# Reading a nanobody interface on acylphosphatase

The surface this nanobody covers on acylphosphatase from Bacillota is made of a glycine-rich loop, the helix that follows it, the end of a nearby strand and the C-terminal tail. Every structure and binding outcome described here comes from computation, and none from measurement.

Target sequence: MKTYKLLARGRVQGVGFRYTCTSLAKKVNVFGSVKNLANGDVEIILQGEGNNREEFITQIKNNQVNSAAQVESLEVIDTYDAQEMNDFQIRY

Starting nanobody: EVQLVESGGGLVQPGGSLRLSCAASDYTSSIEGVGWYRQAPGKGREFVAAILRTGGTFYADSVKGRFTISRDNSKNTVYLQMNSLRAEDTAVYYCAAELGYNYNRPYWGQGTQVTVSS

Predicted starting complex, target first:
């Protein structure tokens, strides 16, 4: 399954951003995971049909889902094949 | 070290209500958020609801409008009020506390069983 690793920078930790990602992922039918990084960034692992994946990225990138968070950049930092995922979870 | 104890689980009929409690041994200023998660047999652990120190609340879409998360600072306890329960809400419910200096290492409770069955 084609898999995208995204890196979110900005005010993205301690503001409910990870919870927002899980809710949006279910709403737009994408799968993967979201994880806080020690440097203050957030890592997103994303699998999904092209239109659904684009909707997820657009809403996060444009700060359309959480007024307490401020995403300053959202970059695809890796693309690879991985085992198909069937949910979207917070990881630690 | 933070220790979390969940309570309030049980057997309830569809449409019923339960209130889960997550009591912490040490609600110091280092706890930035408390979340509830659930795991049904043979399934992955799923996010249910969270409350931040600032009071912000978040819900999974499957429980929005039915579940309410709240905090009682005088009792160092976070509650999950579960109304209009359905068979698909059957799971072990866990609370997790996230620390402000290390959001990637939460403390977990042992879990409390919720069973919704007629």
């Amino acid at each position: 399954m084609k898999t995208y690793k995204l890196l979110a920078r900005g005010r993205v930790q301690g503001v409910g951003f990870r919870y927002t990602c899980t809710s949006l992922a279910k709403k737009v039918n994408v799968f993967g995971s979201v994880k806080n990084l020690a440097n203050g960034d957030v890592e997103i692992i994303l699998q999904g049909e092209g239109n659904n994946r684009e909707e997820f990225i657009t809403q996060i990138k444009n700060n359309q889902v959480n007024s307490a968070a401020q995403v300053e950049s959202l970059e695809v930092i890796d693309t690879y094949d991985a085992q198909e995922m069937n949910d979207f979870q917070i990881r630690y | 070290e933070v220790q979390l104890v969940e309570s309030g689980g049980g057997l309830v009929q569809p449409g019923g209500s339960l209130r889960l409690s997550c009591a912490a041994s040490d609600y110091t200023s280092s706890i930035e958020g408390v979340g509830w998660y659930r795991q049904a047999p043979g399934k992955g652990r799923e996010f249910v609801a969270a409350i931040l120190r600032t009071g912000g609340t978040f819900y999974a879409d499957s429980v929005k409008g039915r579940f309410t998360i709240s905090r009682d600072n005088s009792k160092n306890t976070v509650y999950l009020q579960m109304n209009s329960l359905r068979a698909e809400d059957t799971a072990v419910y866990y609370c997790a506390a996230e620390l402000g200096y290390n959001y990637n290492r939460p403390y977990w409770g042992q879990g409390t069983q919720v069973t919704v069955s007629s």

Residues are numbered sequentially along each chain, not by an antibody scheme. In the starting model, the binder's CDR2 lies against target Val15 and Gly16 in the loop and Tyr19 on the helix. Its CDR3 reaches target Gln13, Arg18, Tyr19, the strand residue Asn36 and the terminal Tyr92. From the binder's framework, Phe47 meets target Tyr19, while Tyr37 and Trp108 meet target Tyr92.

Each variant is built on the current lead, the best design so far, and compared with it.

## The binding face of CDR2 and CDR3

Q: Do A50Y, L52S, E98Y and Y103S give the target a stronger predicted partner than the starting design?

A: No, a far weaker one, with no reliable pose. In the lead, binder Ala50 and Leu52 rest on target Tyr19 and Val15, and binder Tyr103 on target Gln13 and Asn36. Binder Glu98 forms a salt bridge with target Arg18 and hydrogen bonds with Tyr19 and Tyr92. All of these contacts are disturbed at once, so no single mutation can be blamed.

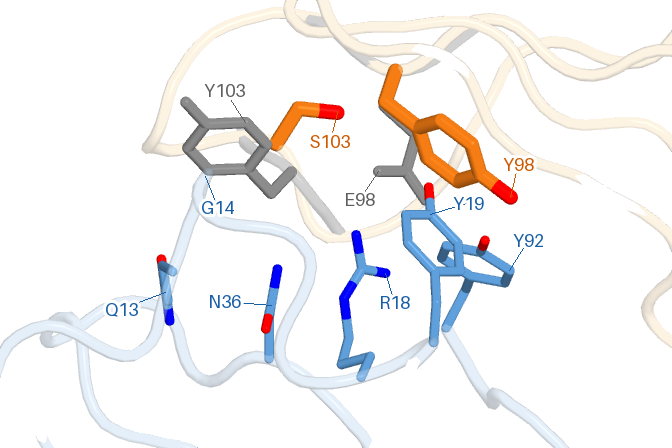
E98Y and Y103S are laid onto the earlier pose near target Arg18, Asn36 and Tyr92, with old side chains gray, new ones orange and target residues blue. These views use one predicted model apiece and draw its polar contacts as dashes; a bond that most other predictions lack is treated as absent in the text.

Q: What verdict do the predictions give A50F, L52M, F58H and E98Q?

A: Strongly unfavourable; predicted binding drops and the pose becomes uncertain. Binder Phe58 lies on target Gly16 and Tyr19, where histidine offers a smaller, more polar ring. Glutamine keeps the shape of binder Glu98 but lacks its charge. Either could matter, as could the changes at 50 and 52.

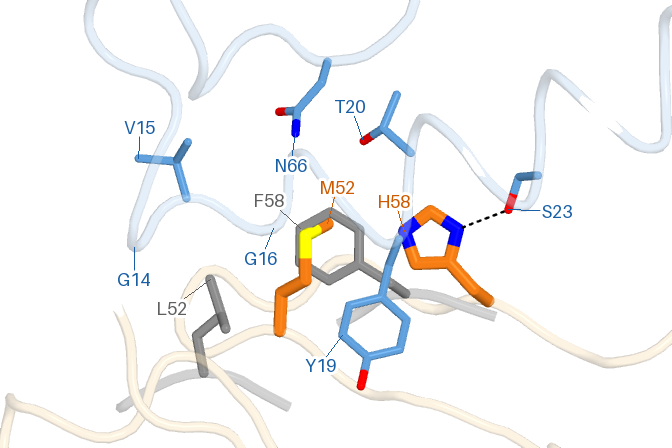
F58H and L52M are shown with target Val15, Gly16 and Tyr19.

Q: Does L52I with E98L favour predicted binding or disfavour it?

A: The pair disfavours it heavily and yields no dependable pose. Leucine at 98 can neither pair with target Arg18 nor hydrogen-bond to the target tyrosines. That is a plausible cause, though isoleucine also reshapes the contact with target Val15.

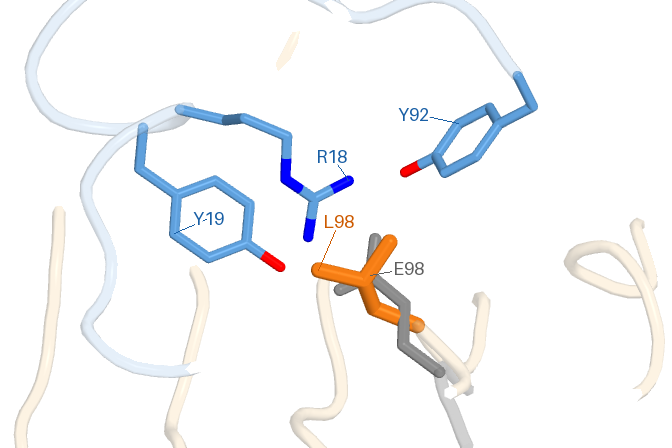
E98L is laid onto the earlier pose beside target Arg18, Tyr19 and Tyr92.

Q: Is N104S expected to make a stronger partner than the current lead?

A: No, a weaker one, and its placement is uncertain. Binder Asn104, in CDR3, only grazes target Asn36 and Tyr92. Serine is shorter but still polar, and such light contacts do not explain the loss.

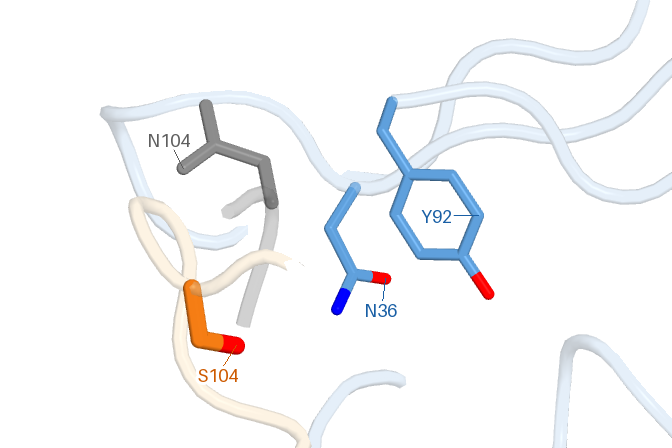
N104S is shown with target Asn36 and Tyr92.

Q: What is the computed verdict on F58N with P106V?

A: Very unfavourable; predicted binding falls, with no settled pose. Asparagine removes the ring that covers target Gly16 and Tyr19. Valine replaces binder Pro106, which sits against target Tyr92 and restrains the CDR3 backbone. Both changes could contribute.

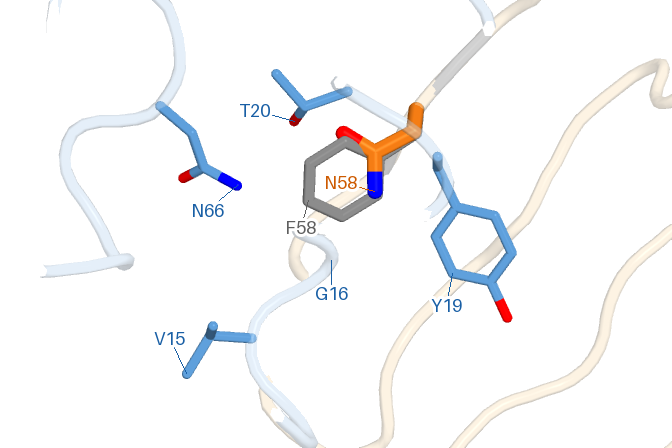
F58N is laid onto the earlier pose near target Gly16 and Tyr19.

Q: Do the predictions favour L52I with Y59D, or disfavour it?

A: They disfavour it, and the complex is poorly defined. Isoleucine is as hydrophobic as binder Leu52 but branches nearer the backbone, which may alter its fit on target Val15. Binder Tyr59 has no persistent target contact, so aspartate there might act through the shape or charge of CDR2.

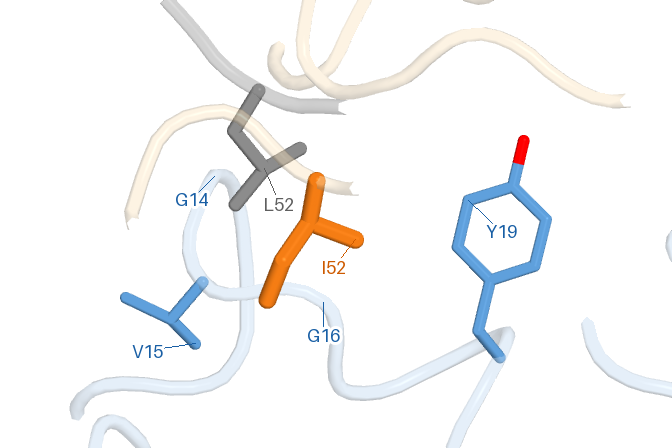
L52I is shown with target Gly14, Val15, Gly16 and Tyr19.

## CDR3 and the neighbouring Phe58

Q: Does Y103P give the target a stronger partner in the models?

A: Yes, a stronger predicted partner, and it becomes the current lead. Binder Tyr103 packs against target Gln13 and Asn36, whereas proline only brushes them and Tyr92. Lighter contact does not explain a gain. Proline may instead steady a useful bend in CDR3.

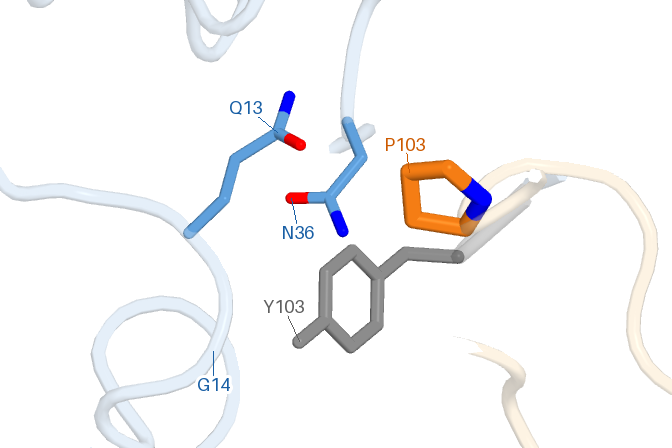
Y103P is shown with target Gln13, Gly14 and Asn36.

Q: How do the predictions judge F58M with N104G?

A: Very unfavourably; expected binding goes down and no clear pose emerges. Methionine is hydrophobic but has no flat face to lay on target Gly16 and Tyr19. Glycine removes a side chain that now skims target Asn36, Ala38 and Tyr92, and it may loosen CDR3. The two effects cannot be separated.

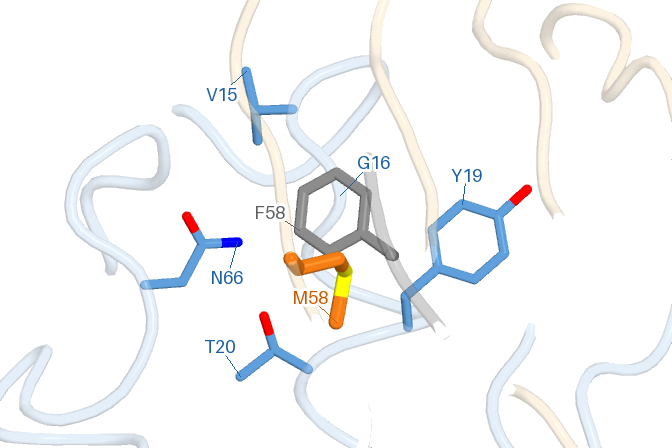
F58M is shown with target Val15, Gly16 and Tyr19.

Q: Does P106L help predicted binding or hinder it?

A: It hinders it greatly, leaving no trustworthy pose. Binder Pro106 packs on target Tyr92, and leucine is the only change. Hydrophobic character alone seems insufficient here, and the compact ring or its backbone restraint probably matters.

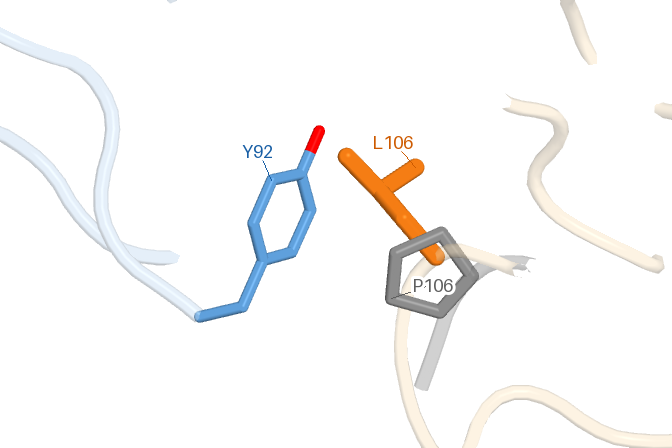
P106L is laid onto the earlier pose beside target Tyr92.

Q: Would E98I make a stronger predicted partner than the current lead?

A: No, a much weaker one that cannot be placed with confidence. In this lead, binder Glu98 pairs with target Arg18 and both hydrogen-bonds to and packs on Tyr92. Isoleucine can make neither polar interaction, which suggests that this spot needs the carboxylate.

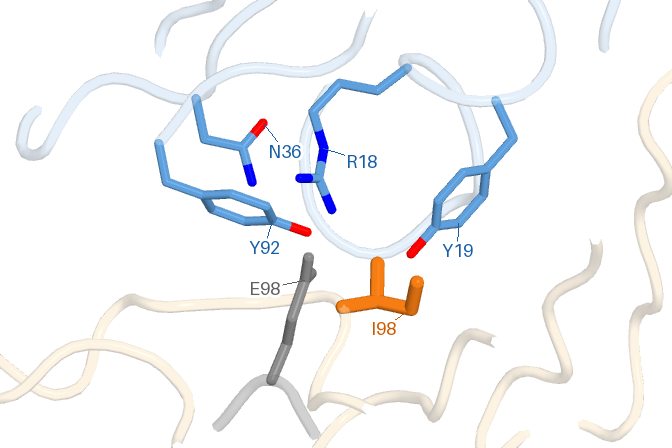
E98I is laid onto the earlier pose near target Arg18, Tyr19 and Tyr92.

## Around the target's loop and helix

Q: What verdict do A50T, L52I, F58L and N104R receive in the models?

A: Strongly unfavourable; predicted binding falls and the pose is unresolved. The three CDR2 mutations keep some nonpolar surface but remould the patch that meets target Val15, Gly16 and Tyr19. Arginine adds bulk and charge near target Asn36. Poor shape matching is possible at either site.

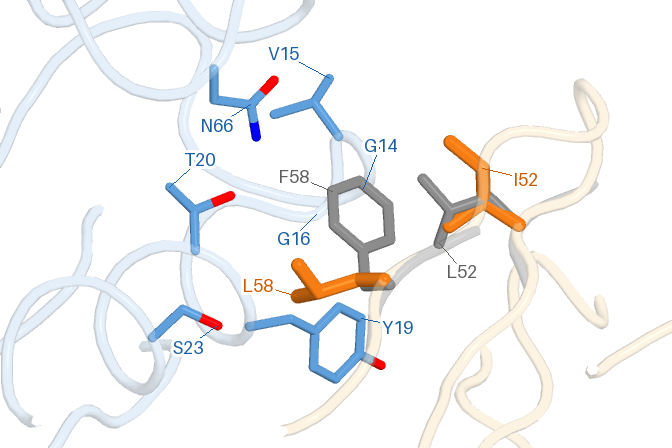
F58L and L52I are laid onto the earlier pose near target Val15, Gly16 and Tyr19.

Q: Do S29F, G33N, F58Y and N104T favour or disfavour computed binding?

A: They disfavour it sharply, without a credible pose. Binder Ser29 and Gly33, in CDR1, make no lasting target contact. Tyrosine adds a hydroxyl to the ring over target Gly16 and Tyr19, and threonine adds branching near target Asn36. With so many changes, this does not show that tyrosine alone fails at 58.

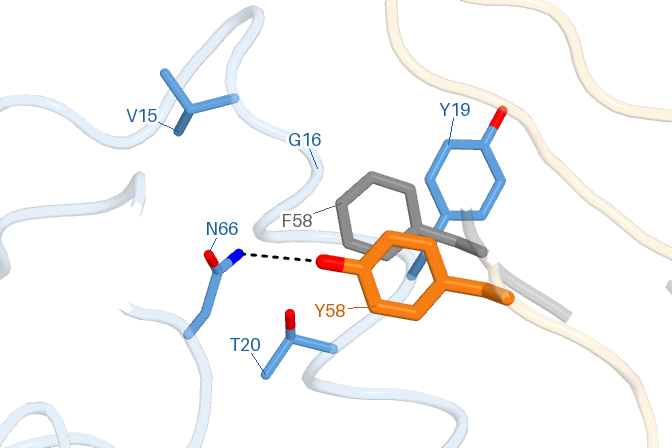
F58Y is shown with target Gly16, Tyr19 and Thr20.

Q: Is L52H predicted to give the target a stronger partner?

A: No, a far weaker one, with no well-defined pose. Binder Leu52 makes a hydrophobic contact with target Val15. A flat, polar histidine probably matches that small aliphatic side chain poorly, and here no other mutation shares the blame.

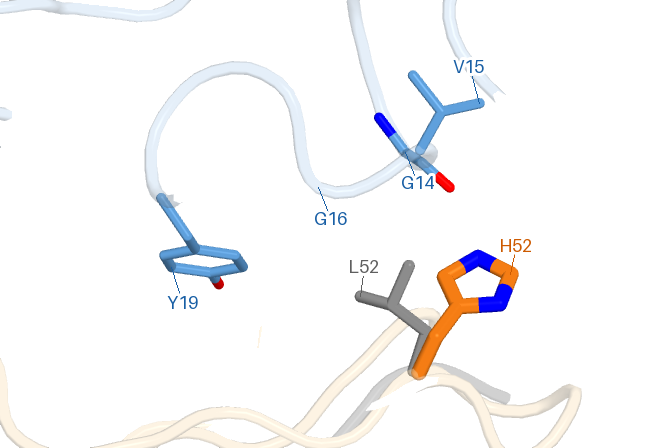
L52H is laid onto the earlier pose beside target Val15 and Gly16.

Q: What is the modelled verdict on A50F, L52P, F58L and E98D?

A: Highly unfavourable; expected binding drops and the pose is in doubt. Phenylalanine at 50 may crowd target Tyr19, proline may distort CDR2 by target Val15, and leucine removes the ring at 58. Aspartate keeps the charge at 98 with less reach toward target Arg18, but its own effect is hidden among the others.

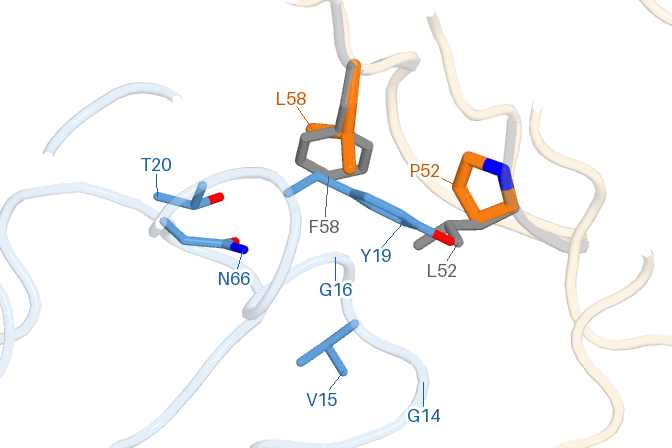
F58L and L52P are laid onto the earlier pose near target Val15, Gly16 and Tyr19.

## CDR3 along the target's strand

Q: With proline now at 103, does N104S favour predicted binding or disfavour it?

A: It favours it, and the variant becomes the current lead. Serine keeps the light contacts of binder Asn104 with target Asn36, Ala38 and Tyr92, and adds a faint one with Leu37. Binder Tyr37 also gains packing on target Tyr92. The same mutation lowered predicted binding beside Tyr103, so its value appears to depend on its neighbour, perhaps through loop shape.

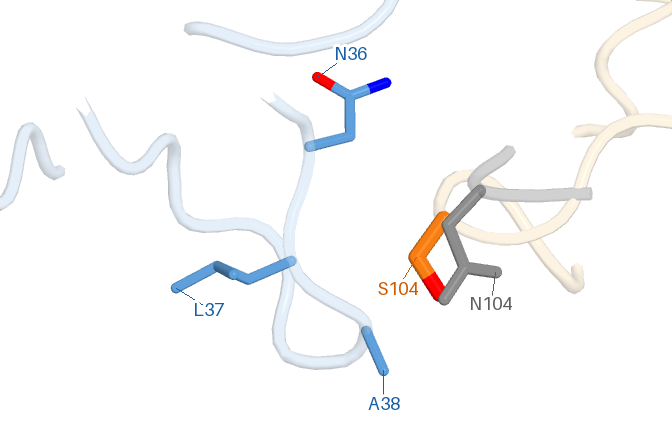
N104S is shown with target Asn36, Leu37 and Ala38.

Q: Do N102D and P103R make a stronger predicted partner than the current lead?

A: Yes, a stronger one, and both are carried forward. Binder Pro103 only grazes target Gln13 and Asn36, whereas arginine packs on Gln13 and Gly14 and makes a backbone hydrogen bond with Asn36. Binder Asp102 just reaches target Ala38, where Asn102 had no steady contact, and binder Ser104 now packs on target Asn36. Arginine's length and polarity plausibly suit this edge, but the gain belongs to the pair.

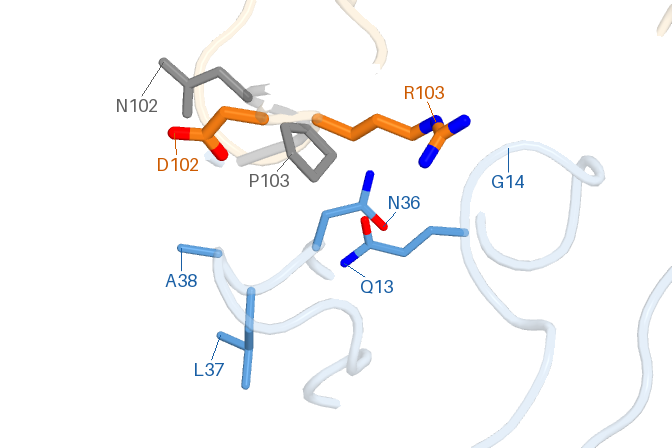
P103R and N102D are shown with target Gln13, Gly14, Asn36 and Ala38.

## The loops facing Tyr19

Q: What verdict do the predictions return for L52Q with F58T?

A: Strongly unfavourable; predicted binding goes down, with no reliable pose. Polar side chains replace the binder's leucine on target Val15 and its phenylalanine on target Gly16 and Tyr19. Losing that hydrophobic cover is the likely cost.

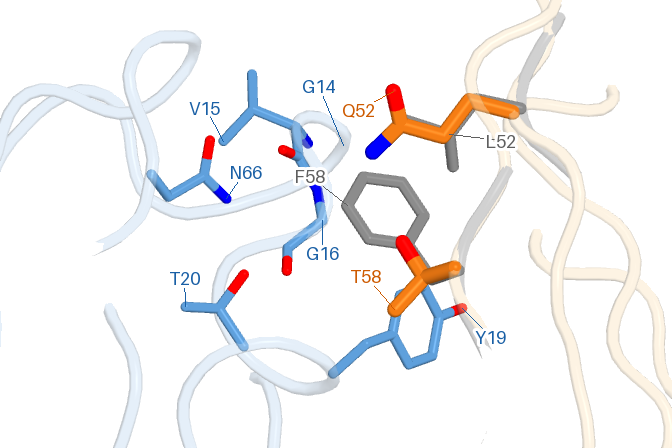
F58T and L52Q are laid onto the earlier pose near target Val15, Gly16 and Tyr19.

Q: Do E32K, G33T, G56S and Y101R favour or disfavour modelled binding?

A: They favour it, and all four enter the current lead. None of the original residues holds a steady target contact, and afterwards only binder Thr33 lightly touches target Tyr19. The contacts explain little. Loop shape or added positive charge may contribute, but no one mutation can take the credit.

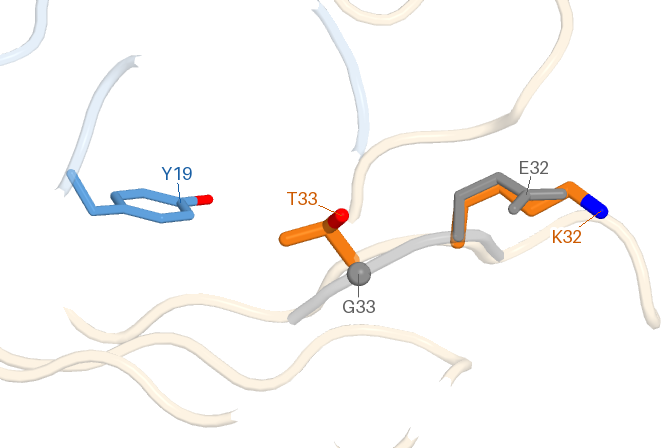
G33T and E32K are shown with target Tyr19.

Q: On this lead, is E98I expected to give the target a stronger partner?

A: No, a far weaker one, again without a dependable pose. Binder Glu98 still holds its salt bridge to target Arg18 and its hydrogen bond to Tyr92. The changes elsewhere do not appear to make up for losing them.

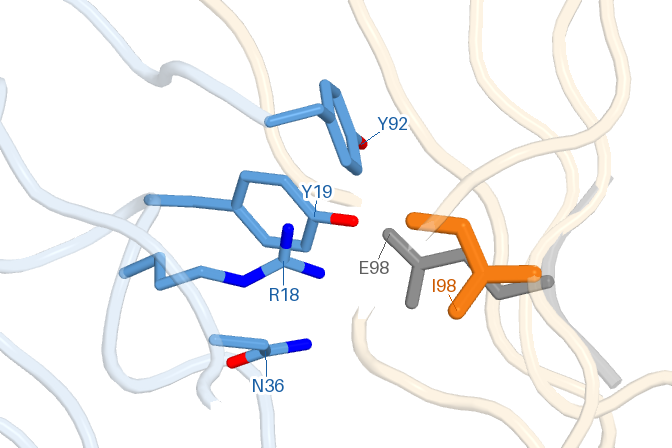
E98I is laid onto the earlier pose beside target Arg18, Tyr19 and Tyr92.

## The whole interface

The best design carries E32K, G33T, G56S, Y101R, N102D, Y103R and N104S relative to the start. Its predicted binding is far better, and its interface is modelled with confidence.

Final nanobody: EVQLVESGGGLVQPGGSLRLSCAASDYTSSIKTVGWYRQAPGKGREFVAAILRTGSTFYADSVKGRFTISRDNSKNTVYLQMNSLRAEDTAVYYCAAELGRDRSRPYWGQGTQVTVSS

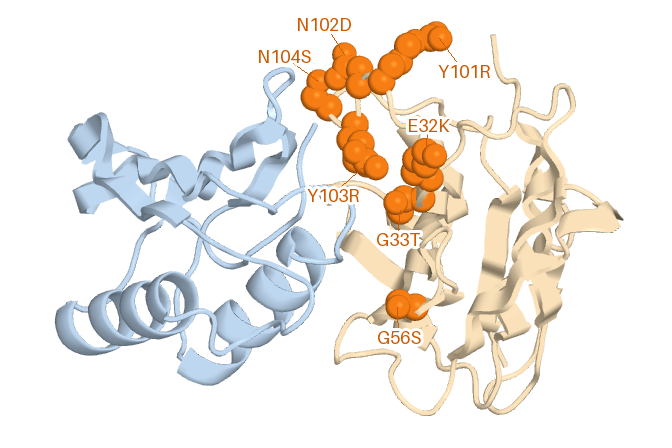
The final complex is shown with the target pale blue, the binder pale orange and the side chains that differ from the start as orange spheres.

The predictions favour a binder that answers target Arg18 and Tyr92 with glutamate at 98. Over the target's loop and helix, they favour a hydrophobic patch: small Ala50 on Tyr19, Leu52 on Val15, and aromatic Phe58 across Gly16, Tyr19 and Thr20. The evidence at 50 and 58 comes only from combined mutations.

Target Tyr92 is met by binder Pro106 and the framework's Tyr37 and Trp108. In the final model, binder Tyr37, Glu46 and Phe47 also engage the tail at target Gln89 or Ile90, although no variant tests these framework positions. Along target Gln13, Gly14, Asn36 and Leu37, the models prefer a long, polar Arg103 flanked by Asp102 and a small Ser104.

The predictions argue against a hydrophobic residue at 98, a polar one at 52, leucine in place of Pro106, and remodelling several core contacts at once. They favour exploring positions 102 to 104 and the rim of the interface, judging each mutation alongside its neighbours.